# Reading the interface of a minibinder for 3-oxoacyl-ACP reductase

The target is a 3-oxoacyl-ACP reductase from Eubacteriales, an enzyme of fatty acid synthesis.

Target sequence: MNGKLEGKVVIVTGAAKGIGYALARGCCSEGAAVVLCDVDMESLQKAVSDLKKDDFVCEGKRLDVTVEKDIRAVFSDVFQTYGHIDGLINNAGIASKVGFLESTLSDFEKVIRVNLMSVYLCSREAASYMTEQRKGSIVNIASVAAHNGGGLMGTSLYAASKGAVISFSKGIARELAPFGVRVNSIAPASIDTPMTTVGRNPAEYAATIKKIPLGRRGKPEEVVGPAVLLLSDESSFMVGVTLDVNGGVYMY

The starting minibinder, 86 residues long: SGRGGVIIYEDKAGRQQTINLSPEQFARWEADMERAFAAYDPSKDPETAVREASAHFSPETMALLEKIYAKRKPGGEMYYYDEDDL

Computed backbone of the complex, before any changes:
């Protein structure tokens, strides 16, 4: 009944697990037809199967977000199937924890290719449909690292890529707005994942909680509300914003 | 097939250490992390919640984590990813 995305077709990259899966599920719950994209086909097929058990409208497509030909093929197929593309969530990305002085050009190129070039390529492809439709919404998943340069362990390359995503998002938001296409970002922090929770020493995990004003870490599902808002018509006057979803751990 | 997965952690000297996992090893590692995370109860005391959730790790995963913890810088982060994850 309360479908904020009813009738919309939404593509989510990096959608097989974690925050990406939570985003895909949340969009389905709001009435969207969701195309889940990932390179990990085993996990992707499981994700789609789980969603279909709840009668959600969804499908999975293998997509390497660094391969322009694959991007064009996936978006073309989605458009042929549904007749329109209303939303794109650029969530695919990789971590980089190499120290700056130990980093190589290859480390840098890989992070930039996956975290930034992918956003450029997928956004450009989505925009080619959305500008013709004169409507659309692109949501880019950045990070608190975009704001503060990263965490405690050698995250400068990752932070650079996510800072670039935010800056790039503002630029294309300005250019696409005249066509009725909005572009916005989300910068998560302190969201629980298997590695950041059960992969930590218990006492060290507990210590991280003390730094968060809300007194707890976030769930992947807590990124969904902001993303759904930005995809929906309820955010029609929001262009080029970054929504911080971080329990208060970072404010600027 | 590729190398499966990679675990990265910071050792006590502050240097990055890398552990390469075969596809079979990485699949087991991921499944254990996901299973333990599903058992994690955020309503409990945080230290207790993580300790209880980690009881769901297989002996192989526990042995690997114990080896890492013996060498890891206290408070240092670690993470893992699929080597084919692009």
């Amino acid at each position: 009944m309360n479908g904020k995305l009813e009738g919309k077709v939404v593509i989510v990259t990096g959608a097989a697990k974690g925050i990406g899966y939570a985003l895909a599920r949340g969009c389905c719950s709001e009435g969207a037809a969701v195309v889940l994209c990932d390179v990990d086909m085993e996990s992707l097929q499981k994700a789609v199967s789980d969603l279909k058990k709840d009668d959600f409208v969804c499908e999975g497509k293998r997509l390497d977000v660094t391969v322009e030909k694959d991007i064009r093929a996936v978006f073309s197929d989605v458009f042929q199937t549904y007749g329109h593309i209303d939303g794109l969530i650029n969530n695919a990305g990789i971590a980089s924890k190499v120290g700056f002085l130990e980093s190589t050009l290859s480390d840098f190129e890989k992070v930039i290719r996956v975290n930034l070039m992918s956003v450029y390529l997928c956004s450009r492809e989505a925009a080619s449909y959305m500008t013709e439709q004169r409507k659309g919404s692109i949501v880019n998943i950045a990070s608190v690292a975009a704001h503060n340069g990263g965490g405690l362990m050698g995250t400068s390359l990752y932070a650079a890529s996510k800072g670039a995503v935010i800056s790039f998002s503002k630029g294309i938001a300005r250019e696409l707005a005249p066509f009725g296409v909005r572009v916005n970002s989300i910068a998560p922090a302190s969201i629980d994942t298997p590695m950041t929770t059960v992969g930590r020493n218990p006492a060290e995990y507990a210590a991280t909680i003390k730094k968060i004003p809300l007194g707890r870490r976030g769930k992947p599902e807590e990124v969904v509300g902001p993303a759904v808002l930005l995809l929906s018509d309820e955010s029609s006057f929001m262009v080029g914003v970054t929504l911080d979803v971080n329990g208060g751990v970072y404010m600027y | 097939s590729g190398r499966g997965g990679v675990i990265i952690y910071e050792d006590k000297a502050g240097r990055q250490q890398t552990i390469n996992l075969s596809p079979e090893q990485f699949a087991r590692w991921e499944a254990d992390m996901e299973r333990a995370f599903a058992a994690y109860d955020p309503s409990k005391d945080p230290e207790t919640a993580v300790r209880e959730a980690s009881a769901h790790f297989s002996p192989e995963t526990m042995a690997l984590l114990e080896k890492i913890y013996a060498k890891r810088k206290p408070g240092g982060e670690m993470y893992y990813y699929d080597e084919d994850d692009l």

The site on the target combines a largely helical stretch, from D192 to I209, with loops around K17, D40 and K97. All structures and outcomes here are computed rather than measured, with each effect judged by comparing modelled interfaces.

## 1. Y69->W/Y79->E/D82->S

Suppose Y69->W/Y79->E/D82->S were present. Would the starting design become a poorer binder? No, it is predicted to be a better one.

In the binder's third helix, W69 keeps tyrosine's hydrogen bond to the target's G199 backbone and spreads its larger ring along target residues G199 to P202. In the third strand, E79 gives up contact with target K97, while S82 removes a negative charge beside target D40. Their separate contributions are unresolved here, and all three swaps enter the running best.

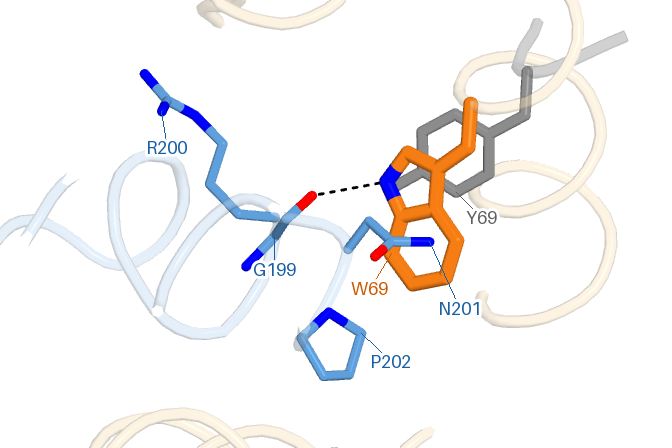
Y69->W beside target G199, R200, N201 and P202, with the old side chain gray, the new one orange and target residues blue. Here and below, any dashes link polar atoms that lie close in one sampled model; the text goes by what most predictions agree on, which may be fewer bonds.

## 2. Y40->M

Does the Y40->M mutant outperform the running best at binding? No, it is predicted to underperform.

From a binder loop, Y40 rests against target V198 and Y205 and hydrogen-bonds to the latter. Methionine touches target T197 and Y205 but loses that bond, which suggests that greasy contact alone cannot replace tyrosine's ring and hydroxyl.

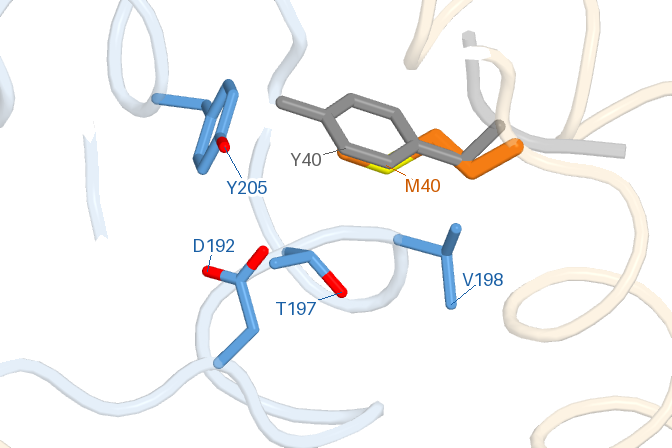
Y40->M with target D192, T197, V198 and Y205.

## 3. S54->Q

What does S54->Q do to the binder's affinity for the target? It raises the predicted affinity greatly.

Serine, in the binder's second helix, has no lasting contact with the target. The longer glutamine hydrogen-bonds to the backbone of target V198 and R200 and lies against P202. Its amide probably supplies partners for backbone groups beyond serine's reach. The swap is carried forward.

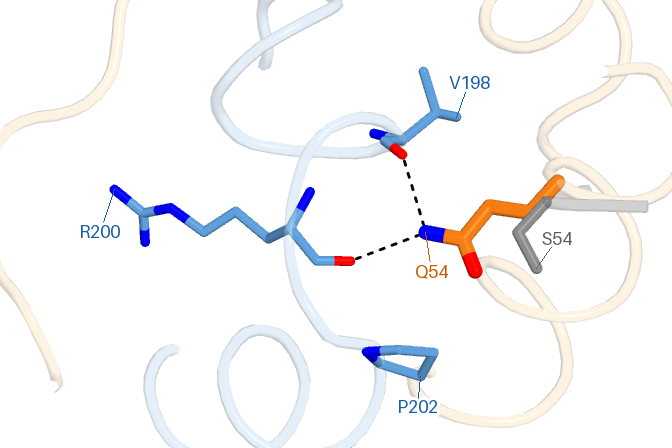
S54->Q with target V198, R200 and P202.

## 4. W29->F

Suppose W29->F were present. Would this make a poorer binder? No, it is modelled as about as good as before.

Either ring, projecting from the binder's first helix, meets target M195, so the smaller aromatic appears sufficient. The running best keeps tryptophan.

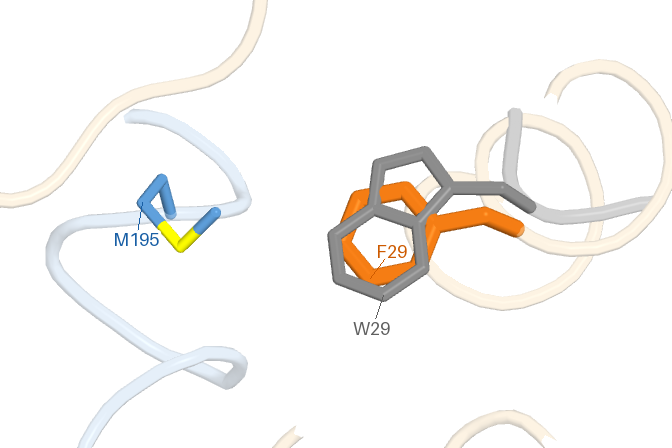
W29->F with target M195.

## 5. M78->V

Does the M78->V mutant outperform the running best? No, its predicted binding falls far short.

This binder loop position touches target M195 with either side chain, but hydrogen bonds from binder R3 to target S43 and from binder S82 to target D40 disappear. Short, branched valine may seat the binder differently from flexible methionine, though the local contact does not explain so large a loss.

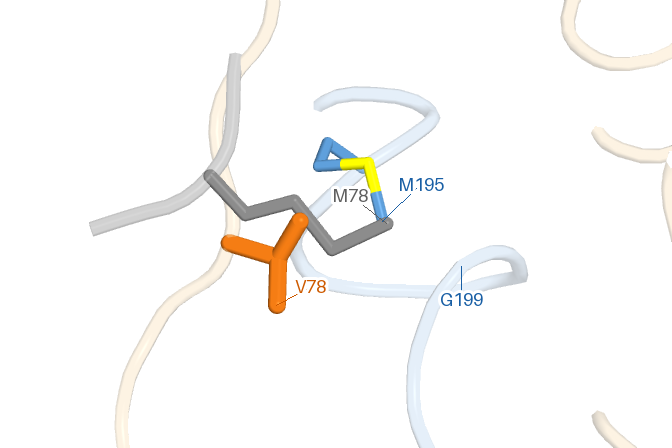
M78->V with target M195 and G199.

## 6. L65->Y

What does L65->Y do to affinity? It lowers the computed affinity sharply.

Leucine in the binder's third helix lies against target G199, as does tyrosine. Elsewhere, binder E79 gains a salt bridge to target K97, while binder R3 loses contacts with target E42 and S43. The ring may be too bulky for such a close approach to the target's backbone.

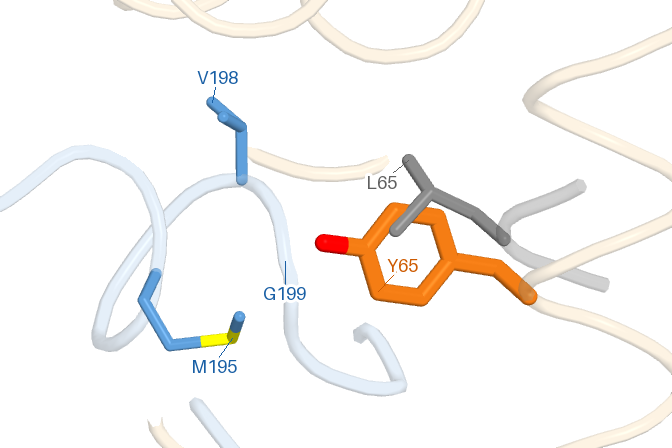
L65->Y with target M195, V198 and G199.

## 7. A53->T

Suppose the binder carried A53->T. Would it bind more poorly? Yes, according to the prediction.

Alanine in the binder's second helix only grazes target V198, whereas threonine presses against it. The added contact brings no net benefit, perhaps because a branched, polar side chain suits neither the helix nor this hydrophobic neighbor.

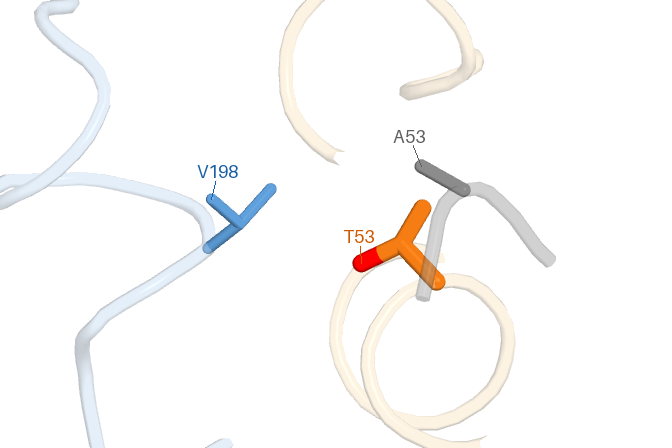
A53->T with target V198.

## 8. M33->S/A36->G/Y40->G

Does the M33->S/A36->G/Y40->G mutant outperform the running best at binding? No, it is expected to underperform by a wide margin.

In the binder's first helix, S33 keeps contact with target P194 but trades M195 for V198, and G36 loses alanine's contact with target V198. In the following loop, G40 lets go of target T197 and Y205, and the binder shifts position. Lost hydrophobic surface and glycine's flexibility are plausible causes, but no single swap can be blamed.

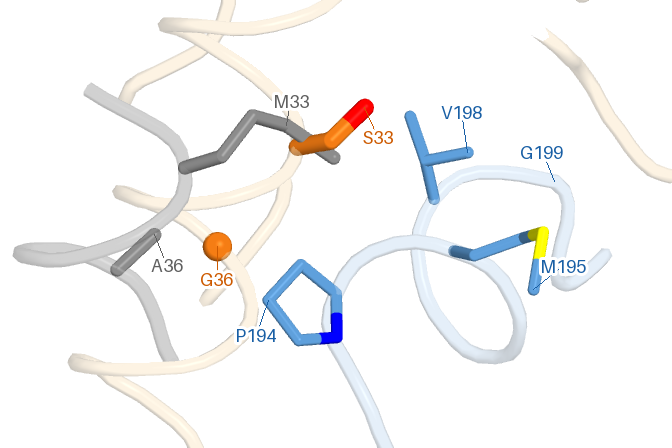
M33->S/A36->G with target P194, M195, V198 and G199.

## 9. W69->E

What does W69->E do to the binder's affinity? It lowers the modelled affinity.

The binder loses tryptophan's hydrogen bond to the target's G199 backbone and its coverage of target G199, R200 and N201. Glutamate also brings a negative charge near target E204, so repulsion probably compounds the lost contact.

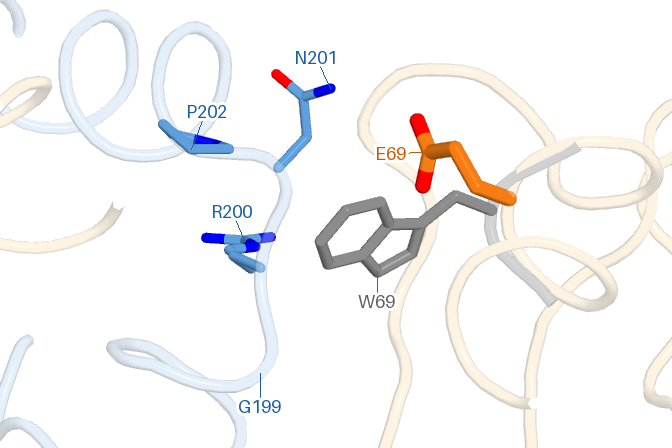
W69->E with target G199, R200, N201 and P202.

## 10. R3->P/E79->P/Y80->F

Suppose R3->P/E79->P/Y80->F were present. Would this make a poorer binder? Yes, it is predicted to be a far poorer one.

Binder R3, in the N-terminal loop, forms salt bridges with target D40 and E42 and a hydrogen bond with S43. Binder E79 and Y80, in the third strand, touch target M195. None of the replacements holds a stable contact, and the binder moves on the target. Proline cannot pair with acidic residues and tends to disrupt strands, but the swaps' individual costs are unknown.

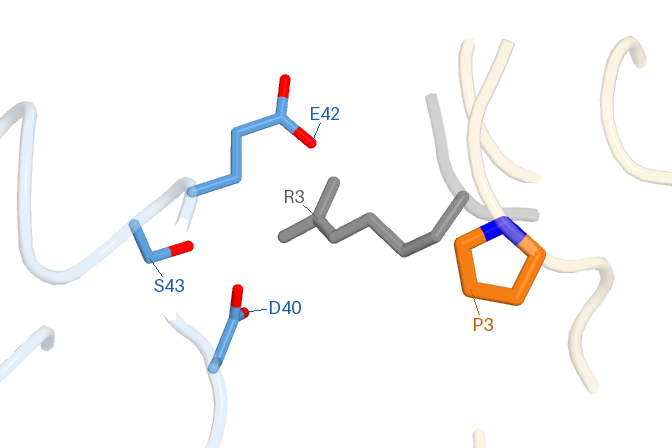
R3->P with target D40, E42 and S43.

## 11. S82->D

Does the S82->D mutant outperform the running best? No, it underperforms in predicted binding.

In the running best, this third-strand serine hydrogen-bonds to target D40. Restoring the starting aspartate removes the bond, probably because the carboxylates repel. This isolates one swap from the first mutant and supports serine's value in the present design.

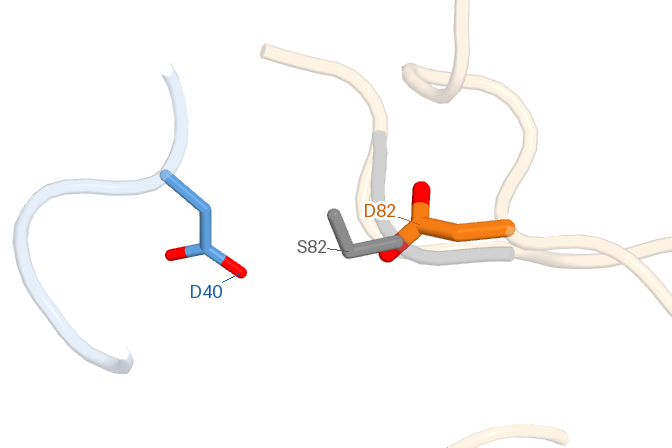
S82->D with target D40.

## 12. D85->Q

What does D85->Q do to affinity for the target? It raises the predicted affinity.

Aspartate in the binder's C-terminal loop sits near target D38 and D40, both also negative. Neutral glutamine rests against target V39 and likely relieves that repulsion. Farther away, the backbones of binder G2 and G14 gain hydrogen bonds to target E42 and G99, respectively, and binder R15 meets target E102. The swap joins the running best.

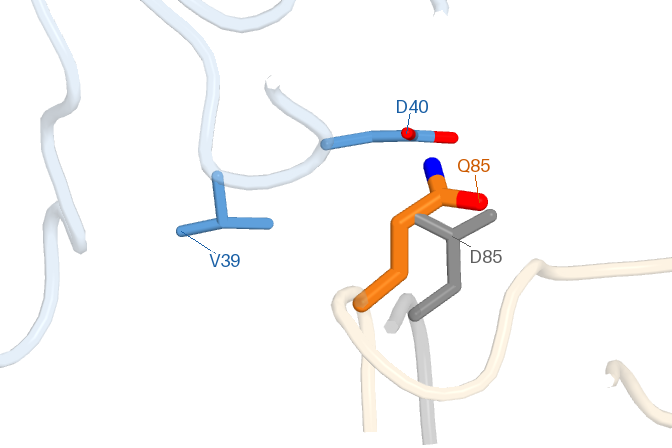
D85->Q with target V39 and D40.

## 13. M33->N

Suppose M33->N were present. Would binding become poorer? Yes, it is computed to weaken.

From the binder's first helix, methionine spans target P194, M195 and G199, while asparagine reaches only P194. A short, polar side chain seems a poor match for this nonpolar patch.

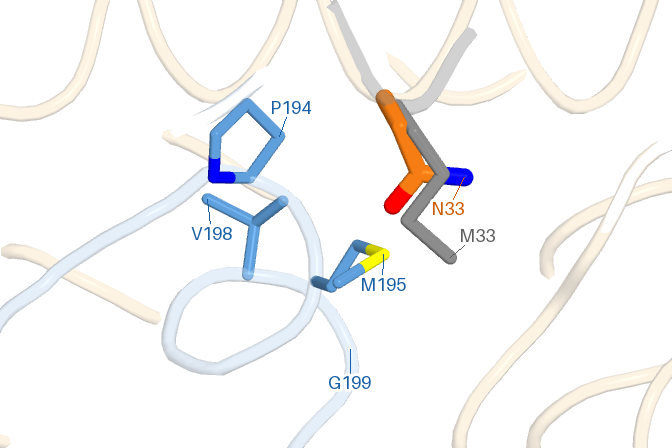
M33->N with target P194, M195, V198 and G199.

## 14. Q16->F/R51->M/Q54->D

Does the Q16->F/R51->M/Q54->D mutant outperform the running best at binding? No, it is predicted to underperform badly.

In the binder's second strand, F16 still touches target K97 but loses the hydrogen bond to its backbone and the contact with V98. In the second helix, M51 meets target P202 as arginine does. Binder D54 bonds to the target backbone at G199 instead of V198 and R200, and no longer reaches P202. Losing the glutamine amides may explain the drop, though their shares cannot be separated.

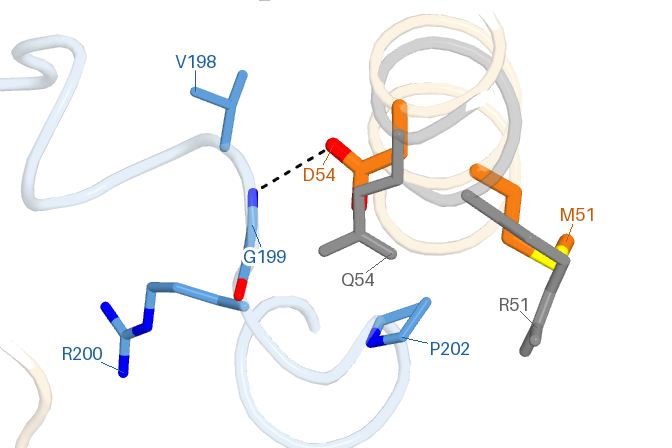
R51->M/Q54->D with target V198, G199, R200 and P202.

## 15. V50->F

What does V50->F do to the binder's affinity? It lowers the expected affinity steeply.

Valine in the binder's second helix fits against target P202 and Y205. Phenylalanine also reaches target T197 and V198, but binder S1 and G2 lose hydrogen bonds to target E42, and binder I8 leaves target K97. The ring may act as a wedge, adding local contact at the expense of the wider fit.

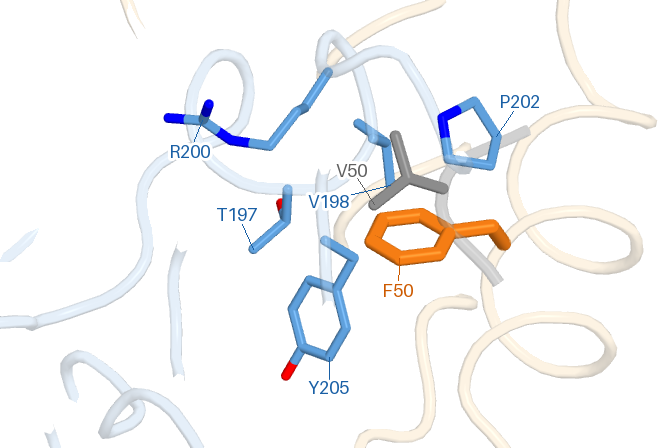
V50->F with target T197, V198, R200, P202 and Y205.

## 16. Q16->E

Suppose the binder carried Q16->E. Would it become a poorer binder? No, it is predicted to be about as good as before.

Similar in shape to glutamine, glutamate keeps this strand position's hydrogen bond to the target's K97 backbone and its contacts with K97 and V98. A new salt bridge between binder R15 and target E102 brings no clear advantage, and glutamine stays.

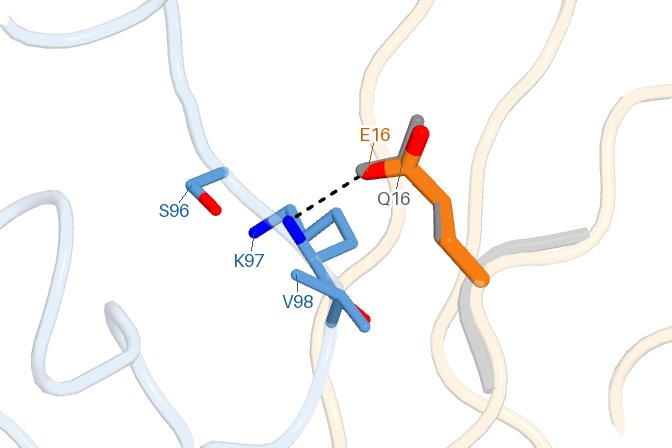
Q16->E with target S96, K97 and V98.

## What this target wants from a binder

The best design overall is mutant 12, which carries S54->Q/Y69->W/Y79->E/D82->S/D85->Q and is predicted to bind far better than the start.

Its sequence: SGRGGVIIYEDKAGRQQTINLSPEQFARWEADMERAFAAYDPSKDPETAVREAQAHFSPETMALLEKIWAKRKPGGEMEYYSEDQL

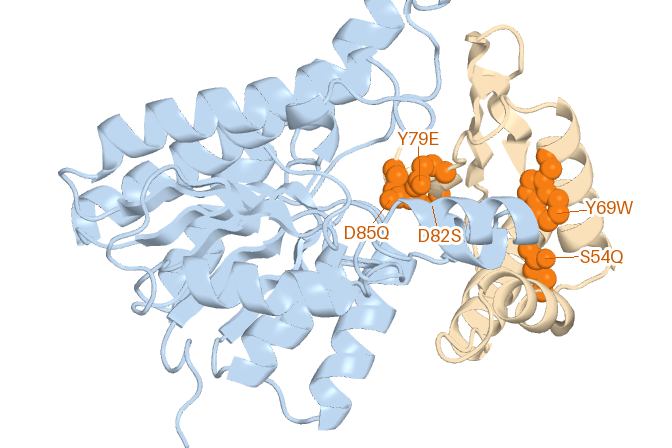
The whole final complex, with the target pale blue, the binder pale orange and side chains that differ from the start as orange spheres.

Along the target's P194 to Y205 stretch, the predictions favor side chains that combine close contact with hydrogen bonding: glutamine at binder position 54, tryptophan at 69 and tyrosine at 40. They also favor flexible, nonpolar methionine at binder positions 33 and 78. Position 29 accepts tryptophan or phenylalanine, and position 16 glutamine or glutamate.

Near the target's acidic D38, D40 and E42, the predictions favor neutral polar residues at binder positions 82 and 85. Binder R3 supplies a complementary charge, though it is never tested alone.

The predictions argue against acidic side chains at binder positions 69, 82 and 85, and against extra bulk at 50, 53 and 65, where valine, alanine and leucine fare better than the larger residues tried.